# Side-chain swaps in a minibinder against a PTS EIIA type-4 domain

An isoleucine on one of the target's helices offered the binder a branched, nonpolar side chain to gather around. The site also included a run of leucines, a glutamate and an acidic loop bearing a phenylalanine. The target was a PTS EIIA type-4 domain-containing protein from Lactobacillales, and the binder was a helical minibinder of 91 residues.

Target sequence: MKIVVTGHGEFAAGIKSTVELLLGPIEEIKYVNFTAGTTESELDSKFKAILADGGKTVFFCDLFGGTPFKRSVVVSDGNSNAAVVAGCNIGALIEVGIQLKTYPSSAADMAAQLIELSKAGTRSFVKQDITLQPDDDFSDGI

Starting binder: HETEAERQRRIRILARQLTKLVDNYVQLEGAIREQEDPGKAERILAGLRPRLHAIYRLIANGASAKLDEAAARIAELHRDLMAEMRKYGVI

In silico complex, binder last:
Amino acid sequence: MKIVVTGHGEFAAGIKSTVELLLGPIEEIKYVNFTAGTTESELDSKFKAILADGGKTVFFCDLFGGTPFKRSVVVSDGNSNAAVVAGCNIGALIEVGIQLKTYPSSAADMAAQLIELSKAGTRSFVKQDITLQPDDDFSDGI
Amino acid sequence: HETEAERQRRIRILARQLTKLVDNYVQLEGAIREQEDPGKAERILAGLRPRLHAIYRLIANGASAKLDEAAARIAELHRDLMAEMRKYGVI
Repeated sequence: MKIVVTGHGEFAAGIKSTVELLLGPIEEIKYVNFTAGTTESELDSKFKAILADGGKTVFFCDLFGGTPFKRSVVVSDGNSNAAVVAGCNIGALIEVGIQLKTYPSSAADMAAQLIELSKAGTRSFVKQDITLQPDDDFSDGI
Repeated sequence: HETEAERQRRIRILARQLTKLVDNYVQLEGAIREQEDPGKAERILAGLRPRLHAIYRLIANGASAKLDEAAARIAELHRDLMAEMRKYGVI
């Protein structure tokens, strides 16, 4: 299973930097920037090269409806081994990224997981009383 | 001995546990940088990151013996992170 992180400017390069800082390189994550100098044809060629092995692939785009998103949809059209998600979230990418080498489910299942993890990982600050955070217990099966 | 289904379930559990260790590391990093000079803060944190990287590589290997080692290293790093988080008042 592969994830293609793609977005405007150096979005993908920035995500790569964070992932590699925290976990080291994850070979199954591909990073494709869409900068001012990038043509749609060049972007299509990179996406097609990644899809060429017929392996399961999820595109994780920065923004819905932008050029990286639209080209991801176009190049994956009719491919049941590909899915496209917008709203790339670093926490979701990390949790799914750890599992990519042996991921047992479909590209569609991974896309659904990325969406749910992205929603769960986006949190605002909540002021709390002086109680401790309950973070030292793995008893819930995690 | 271990079935493929059992091994895949173990990988999923270990991946979630490593994700929690990454979350703990990030919270600890915020507290350490608030309380320590930049040089000392980086020395502590640079000692922790390779342990996270090593656990990822064991999980990514996926062999049962490597997963056993990953579980042992997760438990050790979890204890060390909890001790540091208590020291810096995160927990």

All structures and binding outcomes described here were predicted by computer, and none was measured.

In the starting design, that isoleucine, target I98, lay against A15 and L18 of binder helix 1 and against Y56 and I59 of helix 2. The same helices covered the target's leucines, L21 to L23. Binder R16 formed a salt bridge with target E95, while binder Q17 and H78 met target F138. Each variant was made from the best design so far, called the parent, and compared with it.

## Variant 1: A15M

Binder A15, on helix 1, rested its methyl group against target I98 and Q99. Once A15M was introduced, the predicted interaction weakened greatly.

The variant could not be placed on the target with confidence, so its contacts were unknown. Methionine is nonpolar but much longer than alanine, and it probably found no room where the helices came close. The parent was kept.

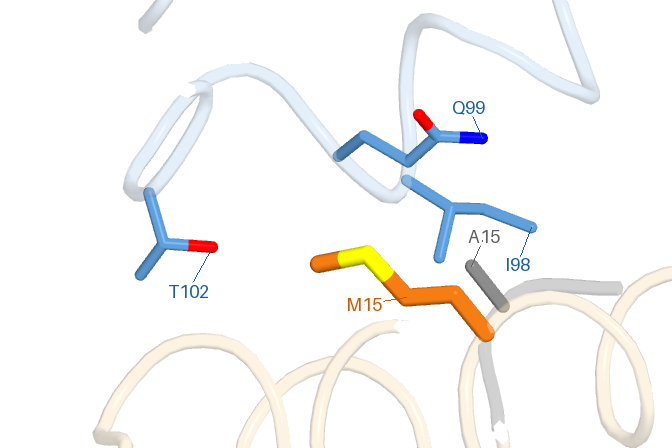
A15M beside target I98, Q99 and T102, with the old side chain in gray, the new one in orange and target residues in blue. Only one of the repeated predictions is pictured each time, with dashes for its possible hydrogen bonds; some don't hold up in repeat predictions, and the text doesn't count them.

## Variant 2: Y56V

On helix 2, the ring of binder Y56 lay against target I26 and I98. The complex bearing Y56V was predicted to be looser than the parent's.

Valine met target L23 instead, and binder L18 lost its own contact with that leucine. The short side chain apparently could not span the nonpolar surface that the ring had covered. Tyrosine stayed.

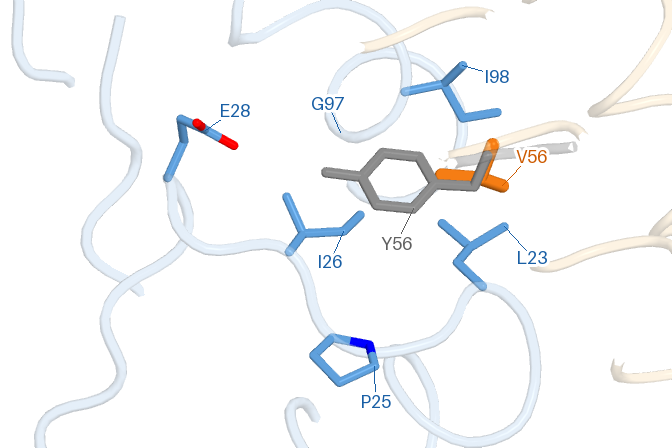
Y56V among target residues including L23, I26 and I98.

## Variant 3: R12A

Binder R12, on helix 1, only grazed target Q99 and P104. The expected effect of R12A was that binding became neither stronger nor weaker.

Alanine retained a faint contact with Q99. Removing a long, charged side chain at no evident cost suggested that it had contributed little here. The swap was not carried forward.

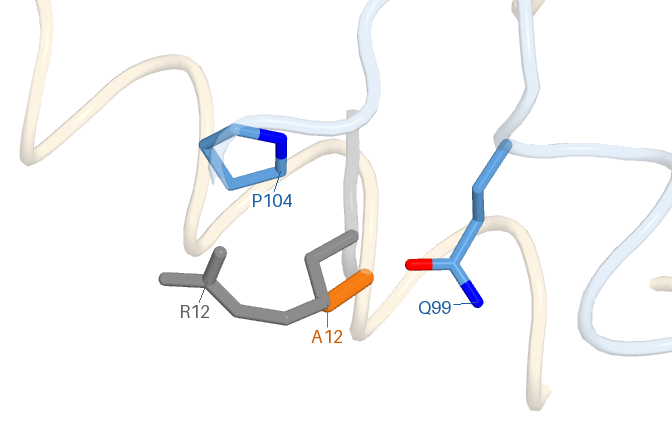
R12A near target Q99 and P104.

## Variant 4: A15T

This swap put threonine at binder position 15, where alanine sat against target I98 and Q99. For the modelled complex, A15T was an affinity-reducing change.

Threonine touched the same residues, so no lost partner explained the decline. Its extra methyl and hydroxyl may have crowded the spot, and its branching near the backbone suits a helix less well. Together with the larger penalty for methionine, this pointed to a space sized for alanine, which was retained.

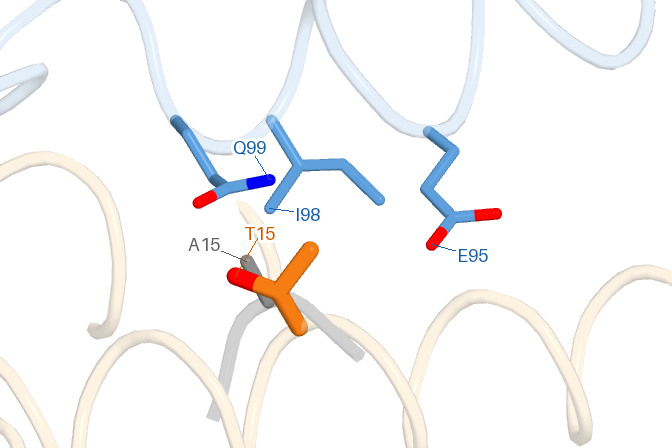
A15T with target E95, I98 and Q99.

## Variant 5: Y56W

Tryptophan brought a larger ring system to the place where binder Y56 met target I26 and I98. With Y56W in place, the computed interaction became far weaker.

No reliable bound arrangement emerged. Aromatic character alone was evidently insufficient, and the fused rings may have been too broad for the space. The parent stood.

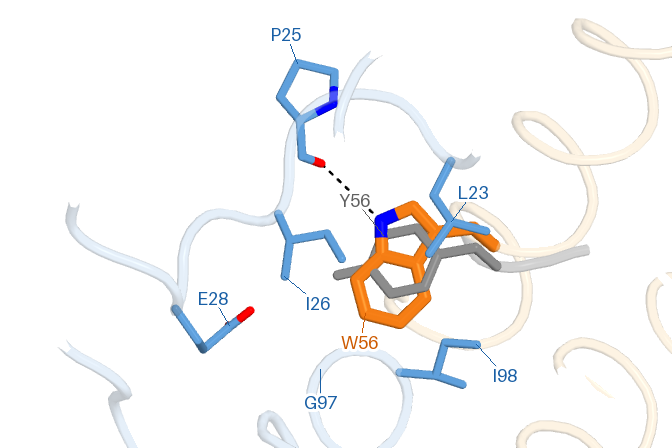
Y56W with nearby target residues, including L23, I26 and I98.

## Variant 6: Y56I

Here isoleucine replaced the binder tyrosine that bridged target I26 and I98. The complex formed with Y56I was predicted to be much looser than with the parent.

The binder's position on the target was again uncertain. Like valine, isoleucine branches close to the backbone and probably could not stand in for a flat ring, although why it fared worse than valine was unclear. The swap was dropped.

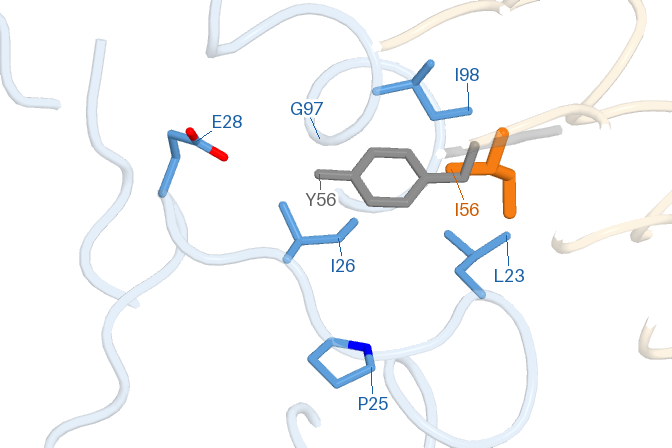
Y56I facing the target surface around L23, I26 and I98.

## Variant 7: Q17I

Binder Q17, on helix 1, leaned on target F138 in the acidic loop. The predicted effect of Q17I was to leave binding about where it had been.

Isoleucine made no lasting contact with the target. A greasier side chain near a phenylalanine thus did not guarantee packing, and the glutamine's contact seemed to be worth little in this parent. Glutamine remained.

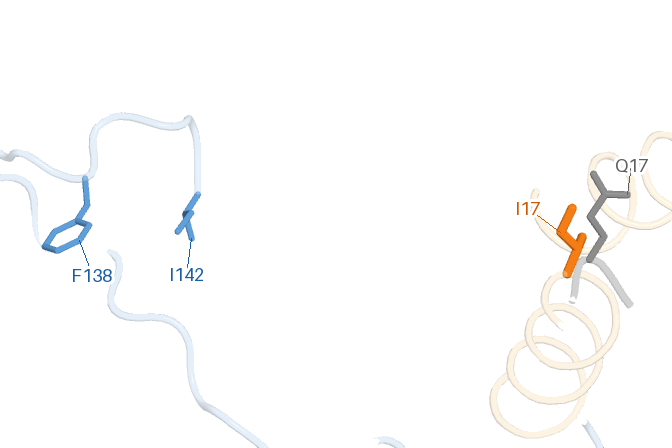
Q17I alongside target F138 and I142.

## Variant 8: H53W

Binder H53, on helix 2, formed a hydrogen bond to the backbone of target L21 and lay against L23 and G24. In the modelled complex, H53W was a roughly affinity-neutral change.

Tryptophan reproduced both the hydrogen bond and the packing. Each side chain has a flat ring with an NH donor, which plausibly let one replace the other. With no clear gain, histidine was kept.

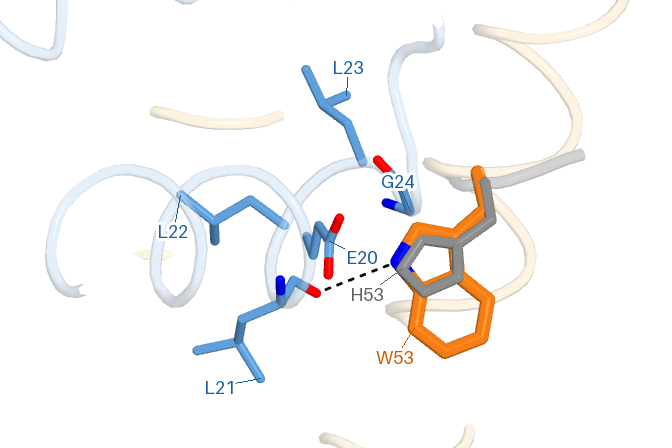
H53W beside the target stretch from E20 to G24.

## Variant 9: R49I

A turn earlier on helix 2, binder R49 rested on target L21. After R49I was introduced, the predicted interaction persisted essentially unaltered.

Isoleucine only brushed target L21 and L22, which suggested that close packing from this position was dispensable. The parent did not change.

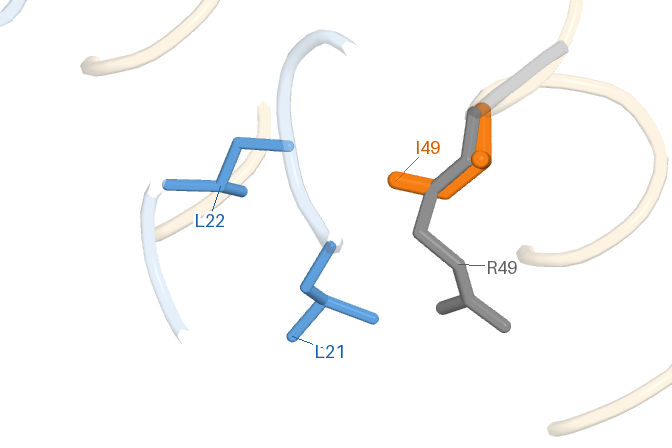
R49I near target L21 and L22.

## Variant 10: D23F

Binder D23, on helix 1, had no consistent partner on the target. The complex bearing D23F was predicted to be tighter than the parent's.

Phenylalanine settled against target G91. Glycine leaves the backbone exposed, and a flat ring can cover such a patch. Removing a negative charge near an acidic target, or replacing a poor helix former, may also have helped. This variant became the parent.

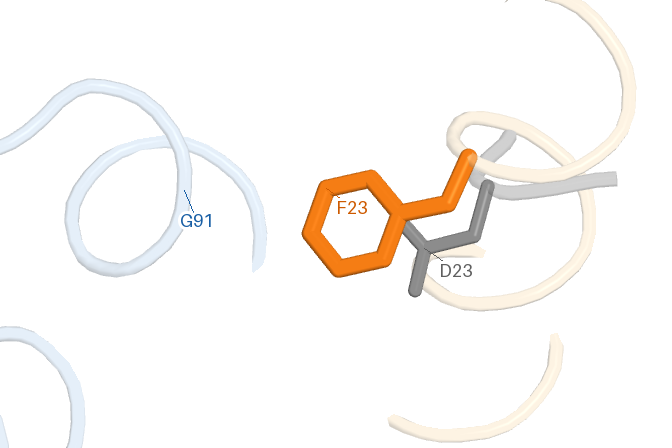
D23F with target G91.

## Variant 11: V22A

In the new parent, binder V22 on helix 1 pressed against target L22 and L23. The expected effect of V22A was that binding grew stronger.

Alanine itself only skimmed target L22, but contacts appeared elsewhere. Binder Q17 formed a hydrogen bond to the backbone of target D137, and binder V26 reached target L22. Trimming the valine may have let helix 1 seat better along its length, and alanine also favors helical structure. V22A joined D23F in the parent.

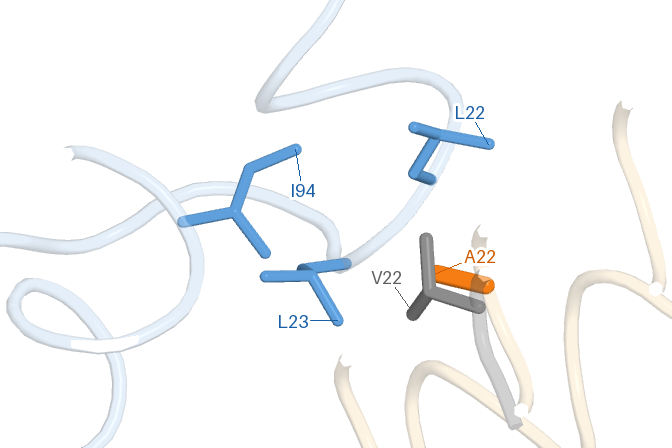
V22A beside target L22, L23 and I94.

## Variant 12: I59Y

Binder I59, on helix 2, made a nonpolar contact with target I98. For the computed complex, I59Y was a strongly affinity-reducing change.

Tyrosine still touched I98 and added a hydrogen bond to its backbone, while binder F23 gained contact with target I94. However, binder Q8 lost its hydrogen bond to the backbone of target T102 and its contact with P104, and binder A15 came away from I98. The larger ring probably shifted the binder, costing more than the new bond repaid. Isoleucine stayed.

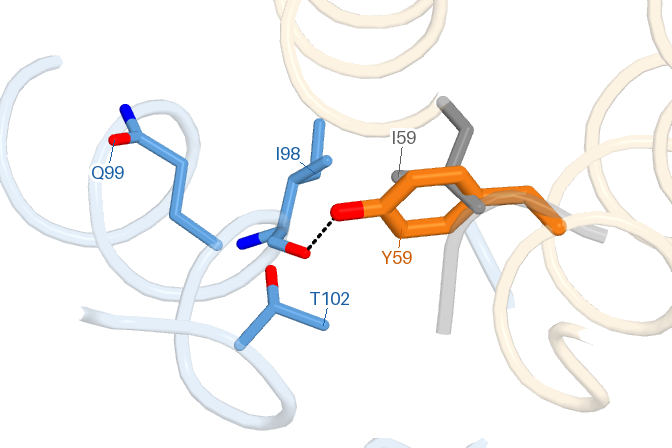
I59Y with target I98, Q99 and T102.

## Variant 13: L52I

Binder L52, on helix 2, made only glancing contact with target L22 and L23. Once L52I was made, the modelled interaction weakened.

Isoleucine touched the same residues just as lightly, but binder L18 lost contact with target L23. Moving the branch point may have disturbed the packing between binder helices that held L18 in place. The swap was set aside.

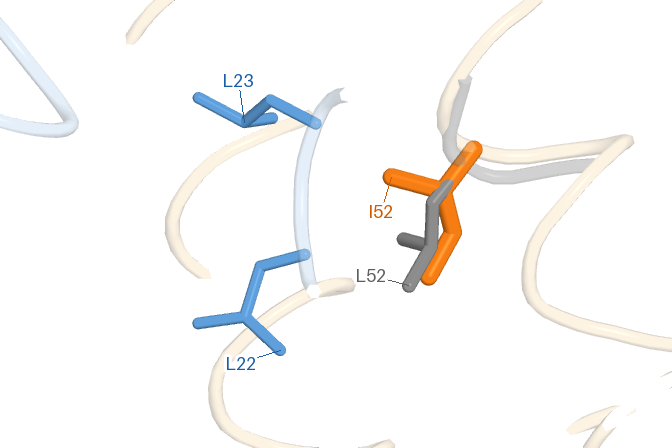
L52I near target L22 and L23.

## Variant 14: Y56L

Leucine was tried at binder position 56, where tyrosine still lay on target I26 and I98. The Y56L complex was predicted to be far looser than the parent's.

Leucine contacted both residues as well as target L23, yet the salt bridge from binder R16 to target E95 disappeared. Reaching the same partners with a different shape may have altered how the binder sat. As valine, isoleucine and tryptophan had also lost ground, the site seemed to favor the particular dimensions of tyrosine, which was retained.

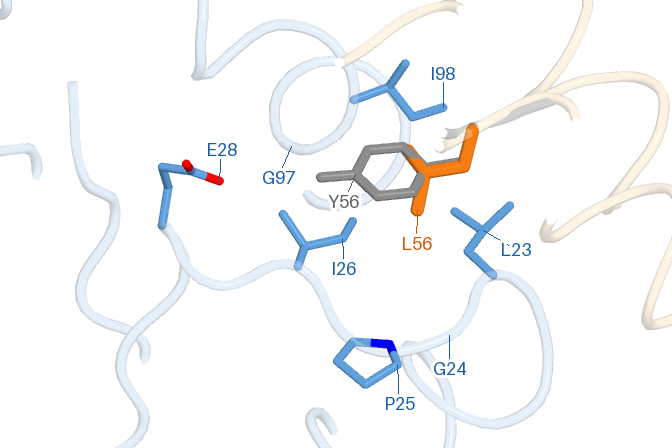
Y56L amid target residues including L23, G24, I26 and I98.

## Variant 15: L21M

The binder's own L21, on helix 1, sat against target F138. The computed effect of L21M was that binding became neither clearly stronger nor weaker.

Methionine scarcely reached F138, and the links from binder R16 to target E95 and from binder Q17 to target D137 were lost. Binder M82 gained a contact with target P134, which may have compensated, but the contacts did not fully explain the even result. Leucine was kept.

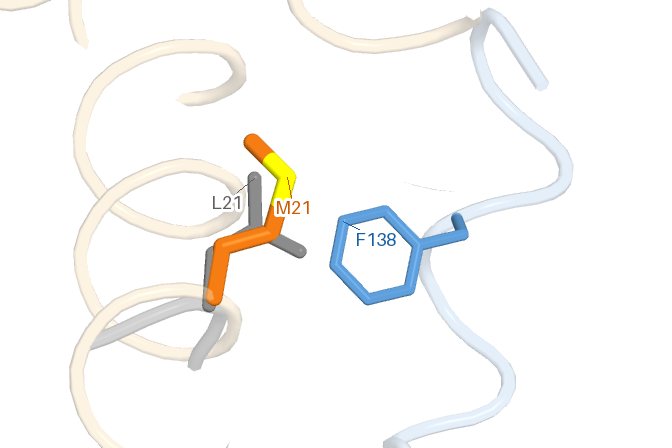
Binder swap L21M beside target F138.

## Variant 16: V26L

Binder V26, on helix 1, had rested on target L22 since the V22A swap. For the modelled complex, V26L was an affinity-enhancing change.

Leucine met the same target residue, while binder F23 lost its contact with target G91, so the contacts alone did not account for the gain. Leucine reaches farther and suits a helix better than valine, and either property may have helped. The swap was carried forward.

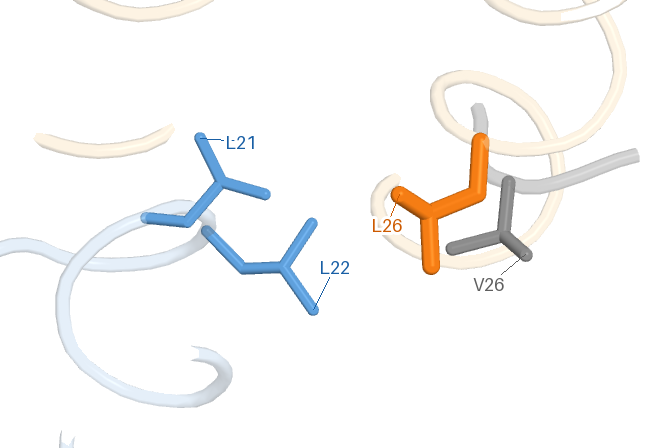
V26L with target L21 and L22.

## The design carrying V22A, D23F and V26L

The best design overall combined these three swaps, all on helix 1, and was predicted to bind far better than the start.

Final binder: HETEAERQRRIRILARQLTKLAFNYLQLEGAIREQEDPGKAERILAGLRPRLHAIYRLIANGASAKLDEAAARIAELHRDLMAEMRKYGVI

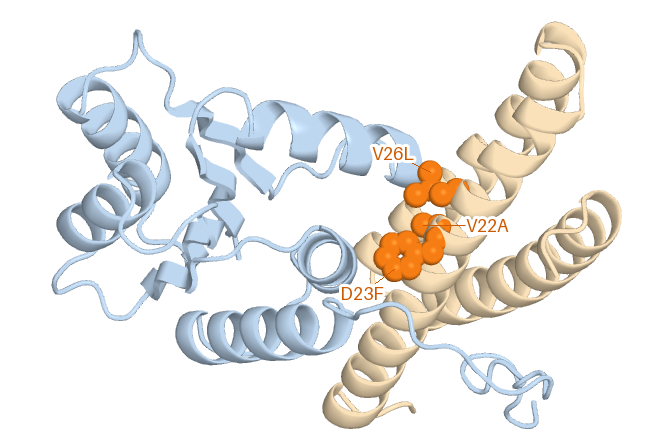
The whole final complex, with the target in pale blue, the binder in pale orange and the side chains changed by V22A, D23F and V26L as orange spheres.

## What this target wanted from a binder

Around target I98, the predictions favored a close nonpolar fit from the binder: a small alanine at 15, tyrosine at 56 and isoleucine at 59, with L18 alongside. At target L22, they preferred alanine at binder position 22 and leucine at 26, next to Y25. Phenylalanine outperformed aspartate at 23, although its contact with target G91 did not last. At 53, either histidine or tryptophan supplied a ring that could hydrogen-bond to the target backbone.

Polar contacts bordered this nonpolar center in the final model. Binder Q8 and Q17 bonded to the backbone of target T102 and D137, respectively, and binder R16 and K20 formed salt bridges with target E95 and D137. Binder L21, I74 and H78 gathered around target F138. The worth of these contacts was less certain, since most of the positions were never varied, and swaps at 17 and 21, like those at 12 and 49, made little difference.

The predictions argued against extra bulk at binder positions 15 and 59, against valine, isoleucine, leucine or tryptophan at 56, and against isoleucine at 52. They favored side chains that appeared to let the whole interface settle, even when that meant less contact at the swapped position itself.